# Fitting an antibody to a bacterial sterol carrier family protein

A phenylalanine on a short helix, with methionines close by, forms the centre of a greasy patch on our target, a bacterial sterol carrier family protein. The binder is an antibody Fv modelled against that patch. Every structure and binding effect here is a computed prediction, not an experimental result.

Target sequence: MNEVIKTAIHALEEKLPNGFDGSVKFEIENEGSVIVNETGCSESSDEADCTLTADKETFQDIMSGDLNSTAAFMQGKLKVDGDMGMAMRLASILA

Starting design: VH: QVQLQESGPGLVKPSETLSLTCAVSGYSISSGIAGGWIRQPPGKGLEWIGSILFNGYTNYNPSLKSRVTISVDTSKNQFSLKLSSVTAADTAVYYCAGLFKESGGPINWGQGTLVTVSS VL: QSVLTQPPSVSAAPGQKVTISCSGSSSNIGAGLVSWYQQLPGTAPKLLIYDDSNRPSGIPDRFSGSKSGTSATLGITGLQTGDEADYYCGTLLLLFIIVFGGGTKLEIK

Predicted complex (target, then binder):
């Protein structure tokens, strides 16, 4: 597991200490994928109900609060695919 | 420079389907992010109708959801609105809007088109 | 029934300053990007502010926008009679969802 993925898991666990009601995959371009679900957060390339795709800088900026996830979406830096209701719920929690 | 232009009938009979098209010029919507529809009834406020990501995923205003269909045709560089079972309450100026990969700028709006629902 | 709450009207004299409030929630104003629109009588809405505080080209700096928590504010200084209009706040959300306020009528005495 590379350091970017380790850091991503740690950041998501802090934001979602009780997991997430649904399944969201974070695809971090050129680094790997992380899934958040009811049991927590882990490195995984499995299918999820919703997929969020960004480069590592964009993901780091969202998790630190330096970039609003809606702004990232509006700039084309964050792509959303699958169950959009899960994306909206997650964006609201991470705000 | 991206431009959006609404087109469609200005008069629709009650119970029929209102159908509008937004033509996008100056940008390929297959490279864009999203399109949407907003309306304003005479003397009233702005109301979001719905949006479509150009990958085909839609979101609709819950108050209209049962009557709304938004679609995209990338080969024509257009997206569209269908609103079924219209009544006089659906008389409004209809605007299309778009979100394209132009960093640092506002969303793009069309000029708007009045649609009257009348017998 | 607008999701965002604006005062129905405000009034001021020429040369004065006015603020127009827009109240929402963590799921709309808190999570999204606020825009403001001016609508002169009989015309289409015109964008004044986007991304909470940015002015598009051609909008004078006497128009300003700000956001704090779940509220947003439009400020207008140096009021002119041509500013008499309806003003709408809106919030852009993820997936290009848009939420509007009910509008505020600005009257110039």
């Amino acid at each position: 597991m590379n350091e970017v993925i380790k850091t991503a898991i740690h950041a998501l666990e802090e934001k979602l200490p009780n997991g997430f009601d649904g399944s969201v995959k974070f695809e971090i371009e050129n680094e790997g994928s992380v899934i958040v679900n009811e049991t927590g957060c882990s490195e995984s390339s499995d299918e999820a109900d919703c997929t969020l795709t960004a480069d590592k800088e964009t993901f780091q900026d969202i998790m630190s609060g330096d970039l609003n996830s809606t702004a990232a979406f509006m700039q084309g830096k964050l792509k959303v695919d699958g169950d959009m209701g899960m994306a909206m719920r997650l964006a609201s929690i991470l705000a | 420079q991206v431009q959006l232009q609404e087109s469609g009938p200005g008069l629709v009979k009650p119970s029929e389907t209102l159908s509008l098209t937004c033509a996008v010029s100056g940008y390929s919507i297959s490279s864009g992010i999203a399109g949407g529809w907003i309306r304003q009834p005479p003397g009233k406020g702005l109301e979001w109708i719905g949006s479509i990501l150009f990958n085909g995923y839609t979101n609709y205003n819950p108050s209209l959801k049962s009557r709304v269909t938004i679609s995209v045709d990338t080969s024509k560089n257009q997206f569209s609105l269908k609103l079924s079972s219209v009544t006089a309450a659906d008389t409004a100026v209809y605007y299309c809007a778009g979100l394209f990969k132009e960093s640092g700028g506002p969303i793009n709006w069309g000029q708007g088109t009045l649609v009257t629902v009348s017998s | 029934q607008s999701v965002l709450t604006q005062p129905p009207s405000v009034s001021a004299a020429p040369g004065q300053k006015v603020t127009i409030s827009c109240s929402g929630s963590s799921s709309n104003i808190g999570a999204g990007l606020v825009s403001w629109y001016q609508q002169l009588p009989g015309t289409a809405p015109k964008l004044l502010i986007y991304d909470d505080s940015n002015r598009p080209s051609g909008i004078p700096d006497r128009f300003s926008g700000s956001k704090s928590g779940t509220s947003a504010t439009l400020g207008i200084t140096g009021l002119q009679t041509g500013d008499e209009a309806d003003y709408y706040c809106g919030t852009l959300l993820l997936l290009f969802i848009i939420v509007f306020g009910g509008g505020t009528k600005l009257e110039i005495k």

Numbering runs sequentially along each chain rather than following an antibody scheme. Binder residues carry a VH or VL label, and the rest belong to the target.

At the start, that phenylalanine, Phe73, is ringed by VH Ile33, VH Leu53, VH Leu99, VL Leu94 and VL Leu95. The hydrophobic CDR-L3 loop also covers Met74 and Met88, while CDR-L1 lies along Asn68, Thr70 and Ala71. Each trial modifies the template, meaning the best design so far, and is judged against it.

## Trial 1: VL Leu93→Pro

Introducing VL Leu93→Pro is predicted to lower binding sharply. In the template, this CDR-L3 leucine rests against Met88, but the variant cannot be placed on the target with confidence. Proline shortens the side chain, removes a backbone NH and restricts the loop's shape, any of which could be responsible. The leucine stays.

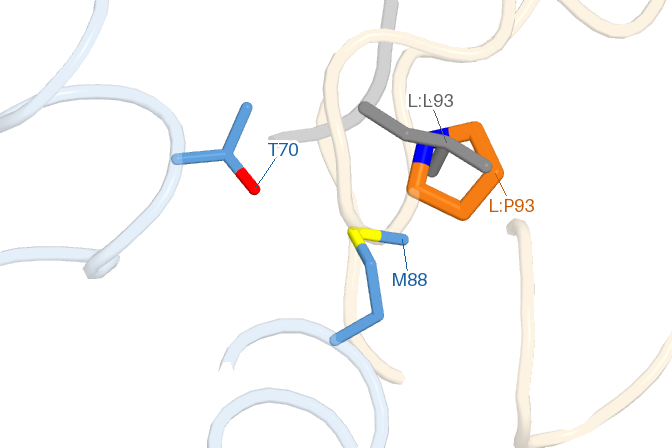
VL Leu93→Pro, laid onto the template's pose, with the old side chain in gray, the new one in orange and target Thr70 and Met88 in blue. Each close-up shows one of several predicted models, with close polar atoms joined by dashes; a bond that most other predictions lack is treated as absent in the text.

## Trial 2: VH Ile33→Lys / VL Leu95→Gly

The expected effect of VH Ile33→Lys / VL Leu95→Gly on affinity is essentially none. In CDR-H1, the lysine lies against Met74, whereas the isoleucine meets Phe73. In CDR-L3, glycine gives up the leucine's packing with Phe73, Val80 and Met84 and only grazes Met88. VL Phe96 also loses Met74.

New hydrogen bonds may compensate, one from VH Tyr57 to the Gly85 backbone and another from the VL Gly32 backbone to Asn68. Neither substitution is kept.

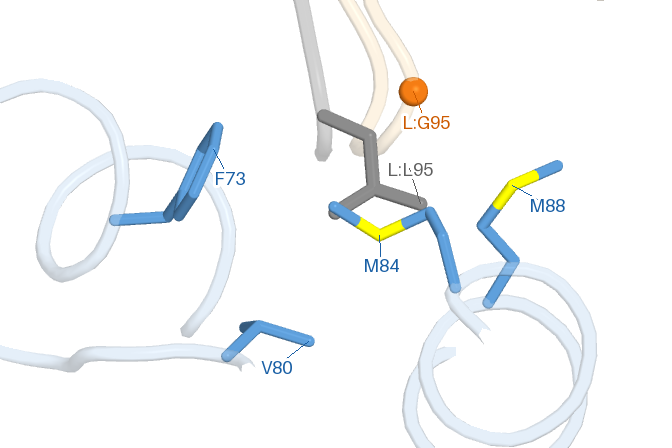
VL Leu95→Gly beside target Phe73, Val80, Met84 and Met88.

## Trial 3: VL Leu94→Met

For VL Leu94→Met, the model expects binding to hold. Methionine keeps this CDR-L3 position against Phe73 and Ala87, trading Met88 for Ser69, Val80 and Ala91, while VL Leu92 comes off Met74. One sizeable hydrophobic side chain apparently stands in for another, and the template is unchanged.

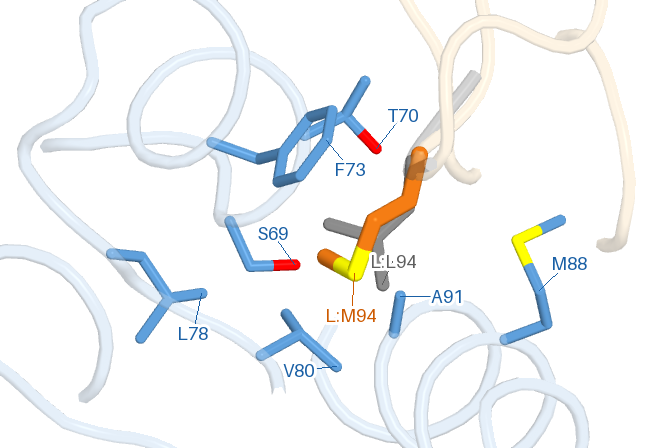
VL Leu94→Met among target residues including Ser69, Phe73, Val80, Met88 and Ala91.

## Trial 4: VL Leu92→Glu / VL Phe96→Trp

My prediction is that VL Leu92→Glu / VL Phe96→Trp weakens binding. Both original CDR-L3 residues press against Met74. In the variant the binder shifts, leaving the glutamate just brushing Ser92 and the tryptophan just brushing Thr70. VL Leu33 loses Thr70, and VL Leu95 loses Val80.

A charge or a bulkier ring could each spoil the nonpolar fit around Met74, and this trial cannot separate the two. Both are dropped.

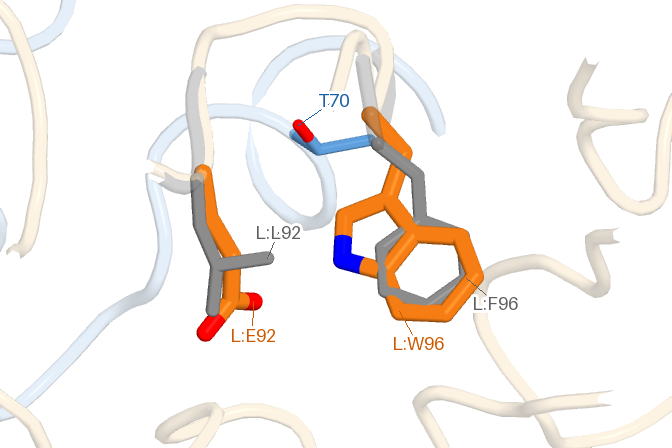
VL Leu92→Glu / VL Phe96→Trp near target Thr70, with the old binder laid onto the new pose.

## Trial 5: VH Asn55→Gln

Here's what VH Asn55→Gln does in the model: it leaves affinity about the same. The CDR-H2 asparagine skims Val80 and Asp81, and the glutamine skims only Val80. Lengthening a polar side chain at the rim seems to matter little, so the asparagine remains.

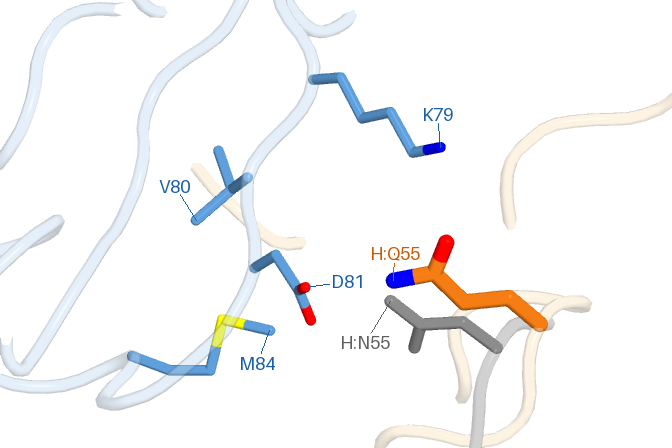
VH Asn55→Gln with target Lys79, Val80, Asp81 and Met84.

## Trial 6: VH Leu53→Ala

With VH Leu53→Ala in place, binding is expected to decrease relative to the template. This CDR-H2 leucine is part of the ring around Phe73, and without it no reliable pose emerges. Alanine is probably too short to reach the hydrophobic patch. The template keeps its leucine.

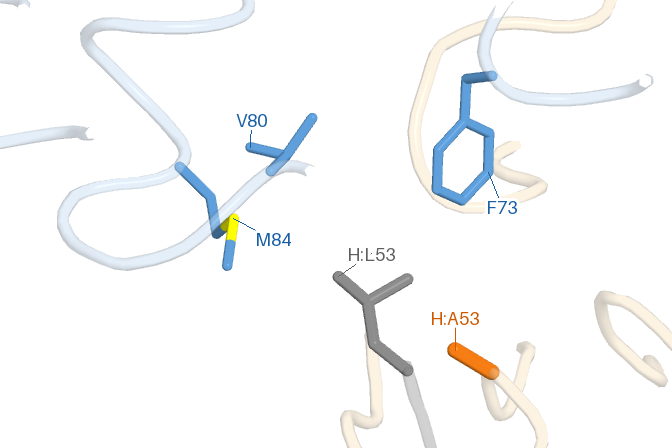
VH Leu53→Ala with target Phe73, Val80 and Met84.

## Trial 7: VL Gly32→Met / VL Leu94→Met

Introducing VL Gly32→Met / VL Leu94→Met is predicted to lower binding greatly. In the template, the CDR-L1 glycine lightly touches Asn68 and Thr70, and the leucine meets Phe73, Ala87 and Met88. The variant's placement is too uncertain to read contacts from.

Since VL Leu94→Met alone is neutral in trial 3, suspicion falls on VL Gly32→Met. That position may lack room for a side chain, or need glycine's backbone freedom. Neither change carries forward.

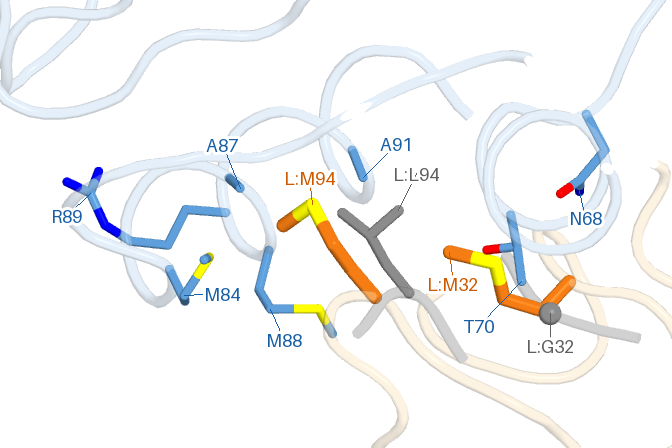
VL Gly32→Met / VL Leu94→Met, laid onto the template's pose, with target residues including Asn68, Thr70, Ala87 and Met88.

## Trial 8: VH Ile33→Tyr / VL Leu94→Thr

The computed effect of VH Ile33→Tyr / VL Leu94→Thr on affinity is strongly detrimental. Both original residues sit against Phe73, and the variant finds no convincing pose. Tyrosine may crowd the ring, or the small, polar threonine may leave it poorly covered. Neither is tried alone, so the cause stays open and the template stands.

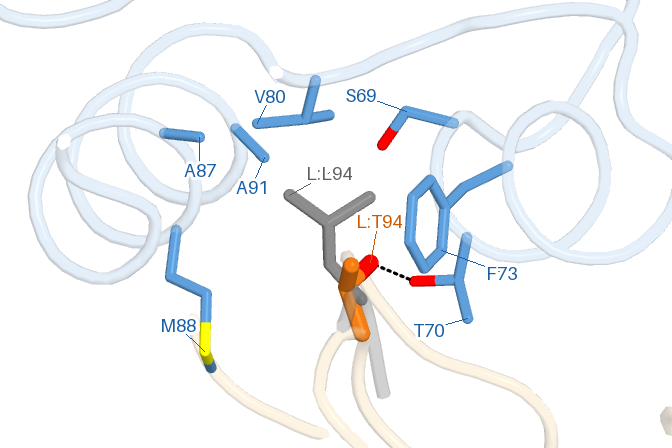
VL Leu94→Thr among target residues including Thr70, Phe73, Ala87 and Met88.

## Trial 9: VL Leu94→Arg

For VL Leu94→Arg, the model expects binding to fall steeply. No dependable pose is available, but the leucine's partners suggest a reason: the side chains of Phe73, Ala87 and Met88 offer little to offset burying a charge. Together with the tolerated methionine, this points to a hydrophobic slot. The leucine is retained.

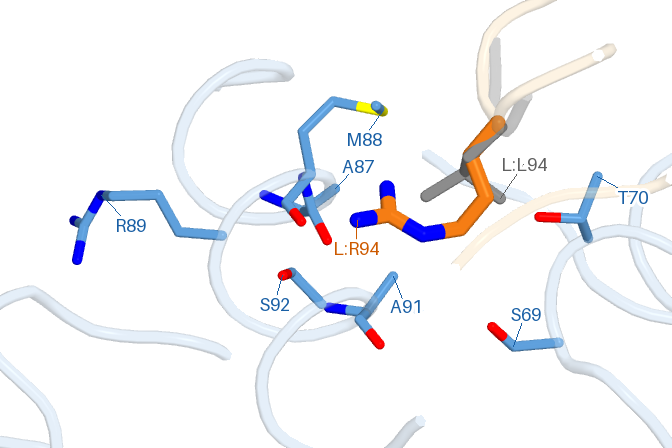
VL Leu94→Arg, laid onto the template's pose, with target residues including Thr70, Ala87, Met88 and Ala91.

## Trial 10: VH Thr58→Tyr / VH Leu99→His

My prediction is that VH Thr58→Tyr / VH Leu99→His strengthens binding. In CDR-H3, the leucine touches Phe73 and Met74. Histidine gives up Phe73 but stays against Met74 and hydrogen-bonds to its backbone, something a leucine side chain cannot do. Elsewhere, VH Tyr57 gains a hydrogen bond to Asp81, and VH Glu102 settles against Gln75 and Gly76.

VH position 58, in CDR-H2, makes no consistent target contact before or after. The histidine is thus the likelier contributor, though this trial does not isolate it. Both substitutions enter the template.

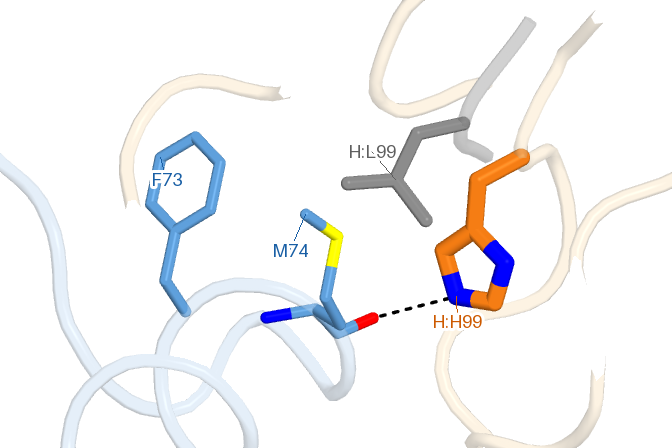
VH Leu99→His beside target Phe73 and Met74.

## Trial 11: VH Lys101→Val

Here's what VH Lys101→Val does to this binder: it raises predicted affinity. The contacts do not explain why, since either CDR-H3 residue only grazes Met74, and VH Glu102 loses Gln75. In the starting design, however, this lysine sits near the target's Lys79, so relief of charge repulsion is one possibility. The valine joins the template.

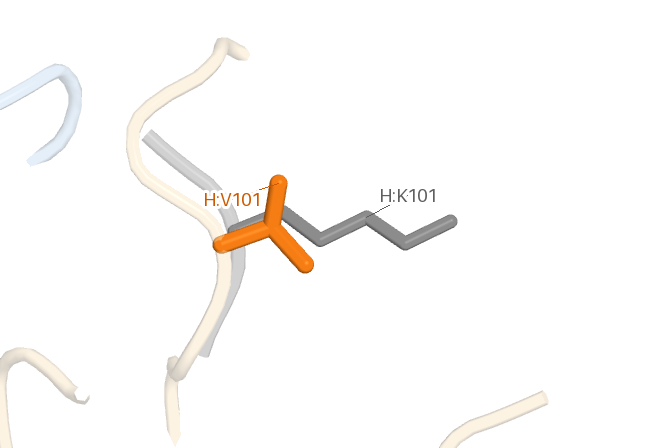
VH Lys101→Val, with no target residue close enough to be drawn.

## Trial 12: VL Leu95→Arg

Once VL Leu95→Arg is made, binding is expected to drop far below the template's. Arginine keeps the leucine's contacts with Val80 and Met84 and hydrogen-bonds to the Gly82 backbone, but lets go of Phe73 and Met88. VH Tyr57 loses its own bond to Gly82 and its packing with Met84, and the VL Leu94 backbone loses a bond to Thr70.

New packing of VL Ala31 with Ala91 and VL Ile97 with Met84 does not make up the difference. A long, charged side chain probably disrupts this nonpolar centre, and it is not kept.

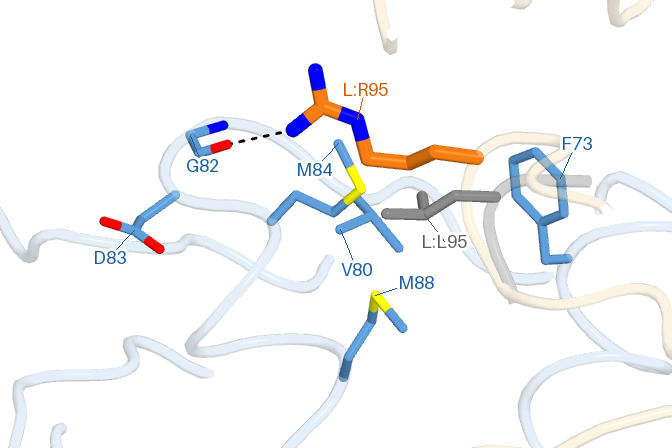
VL Leu95→Arg with target residues including Phe73, Val80, Gly82, Met84 and Met88.

## Trial 13: VH Glu102→Asp

Introducing VH Glu102→Asp is predicted to leave binding intact. The CDR-H3 glutamate leans on Gly76, while the shorter aspartate keeps the charge but makes no lasting target contact. That packing seems to contribute little. The glutamate stays.

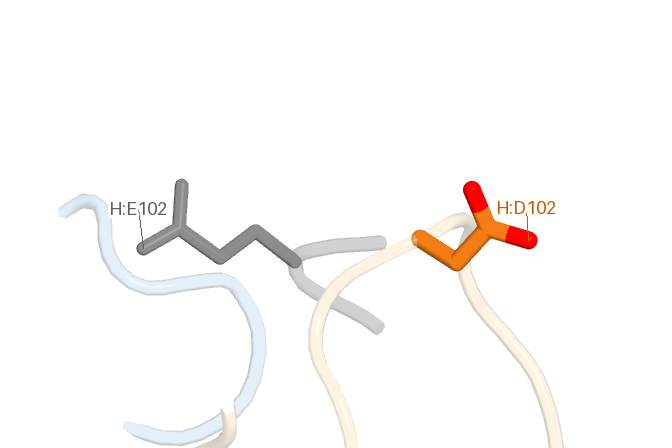
VH Glu102→Asp, with the old binder laid onto the new pose and no target residue near enough to be drawn.

## Trial 14: VH His99→Leu

The modelled effect of VH His99→Leu on affinity is severely detrimental. Leucine still touches Met74, but the hydrogen bond to its backbone disappears. VH Glu102 also leaves Gly76, and the backbone bonds from VL Gly32 to Asn68 and VL Leu94 to Thr70 are lost.

Because VH Tyr58 remains, this reversal isolates the histidine's value. Its hydrogen bond plausibly helps hold both chains in position, and it stays in the template.

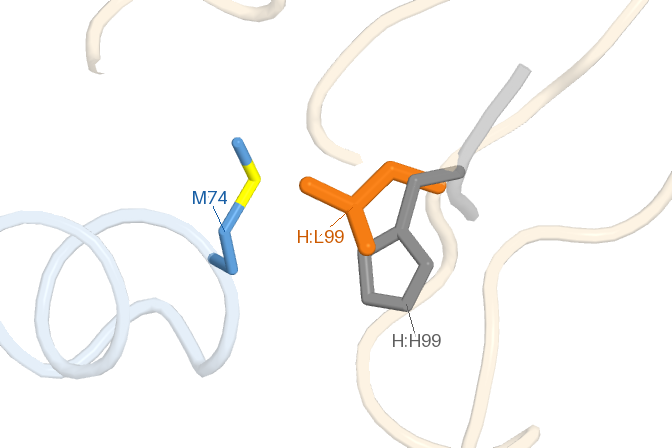
VH His99→Leu beside target Met74.

## Trial 15: VL Leu95→Pro

For VL Leu95→Pro, the model expects binding to rise greatly. Proline releases Met88 but keeps Phe73, Val80 and Met84. In CDR-H2, VH Leu53 moves from Phe73 to Val80 and Met84, and VH Asn55 gains a hydrogen bond to the Val80 backbone. The bonds from VH Tyr57 to Gly82 and VL Ala31 to Thr70 are lost.

The neutral glycine pairing in trial 2 suggests that leucine's full bulk is dispensable here. Proline may stiffen CDR-L3 in a useful shape while, unlike glycine or arginine, staying against Phe73. Its opposite effect in trial 1 shows how much placement matters. This variant becomes the template.

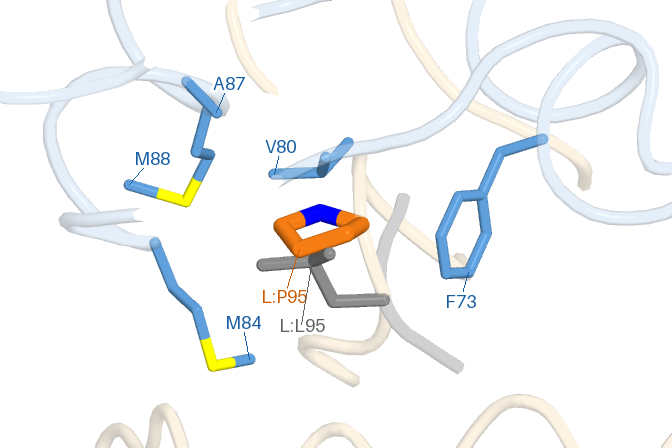
VL Leu95→Pro with target Phe73, Val80, Met84, Ala87 and Met88.

## Trial 16: VH Ile107→Asn

My prediction is that VH Ile107→Asn weakens binding by a wide margin. The CDR-H3 isoleucine hardly reaches Met74 and the asparagine has no stable target contact, so direct interactions explain little.

Further away, VH Leu53 and VH Asn55 lose Val80, and VH Tyr57 loses Asp81. Meanwhile VH Ile33 gains Met74, and the CDR-L1 backbone gains bonds to Asn68 and Thr70. The isoleucine may support the binder's own loop structure, and it is retained.

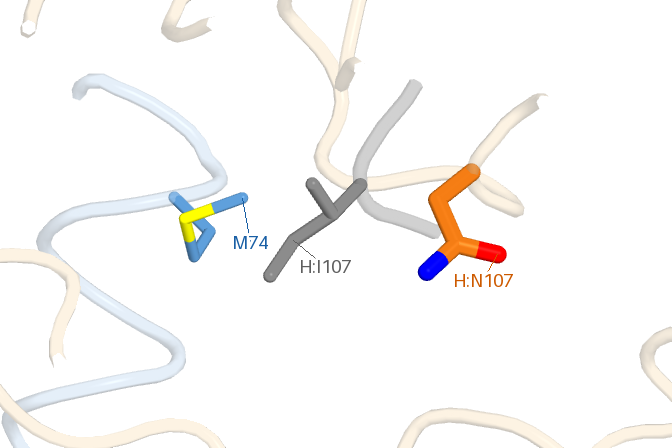
VH Ile107→Asn with target Met74.

## What this target wants

The best design is the one from trial 15, carrying VH Thr58→Tyr / VH Leu99→His / VH Lys101→Val / VL Leu95→Pro. It is predicted to bind far better than the start, with a confidently modelled interface.

Final design: VH: QVQLQESGPGLVKPSETLSLTCAVSGYSISSGIAGGWIRQPPGKGLEWIGSILFNGYYNYNPSLKSRVTISVDTSKNQFSLKLSSVTAADTAVYYCAGHFVESGGPINWGQGTLVTVSS VL: QSVLTQPPSVSAAPGQKVTISCSGSSSNIGAGLVSWYQQLPGTAPKLLIYDDSNRPSGIPDRFSGSKSGTSATLGITGLQTGDEADYYCGTLLLPFIIVFGGGTKLEIK

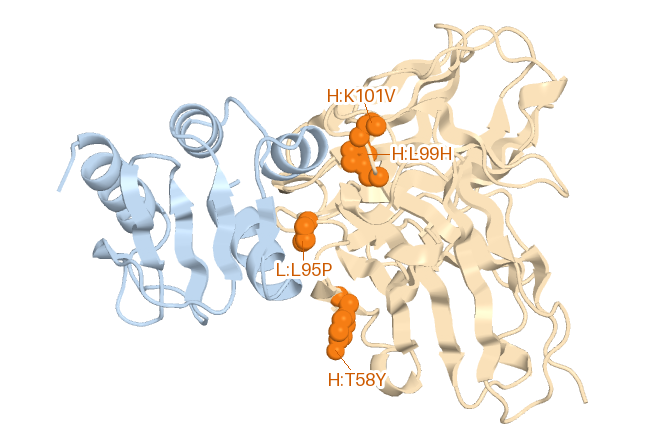
The final complex, with the target in pale blue, the binder in pale orange and side chains that differ from the start as orange spheres.

The predictions favor a hydrophobic cover over Phe73, Val80, Met84 and Met88. CDR-L3 supplies much of it, with leucine or methionine at VL 94, a compact proline at VL 95, and VL Leu93 and VL Ile97 against Met88. VH Ile33, VH Leu53 and VH Tyr57 complete the cover, while VL Leu92 and VL Phe96 flank Met74.

They also favor polar groups that meet the target's backbone, above all VH His99 at Met74. In the final model, VH Asn55 bonds to the Val80 backbone and the VH Gly104 backbone to that of Met74. VH Glu102 forms a salt bridge with Lys79, and valine is preferred to lysine next door at VH 101.

The changes to avoid are arginine at VL 94 or VL 95, proline at VL 93, and trimming VH Leu53 to alanine. Paired substitutions also caution against enlarging VL Gly32 or disturbing the residues flanking Met74. Even with little target contact, VH Ile107 is best left hydrophobic.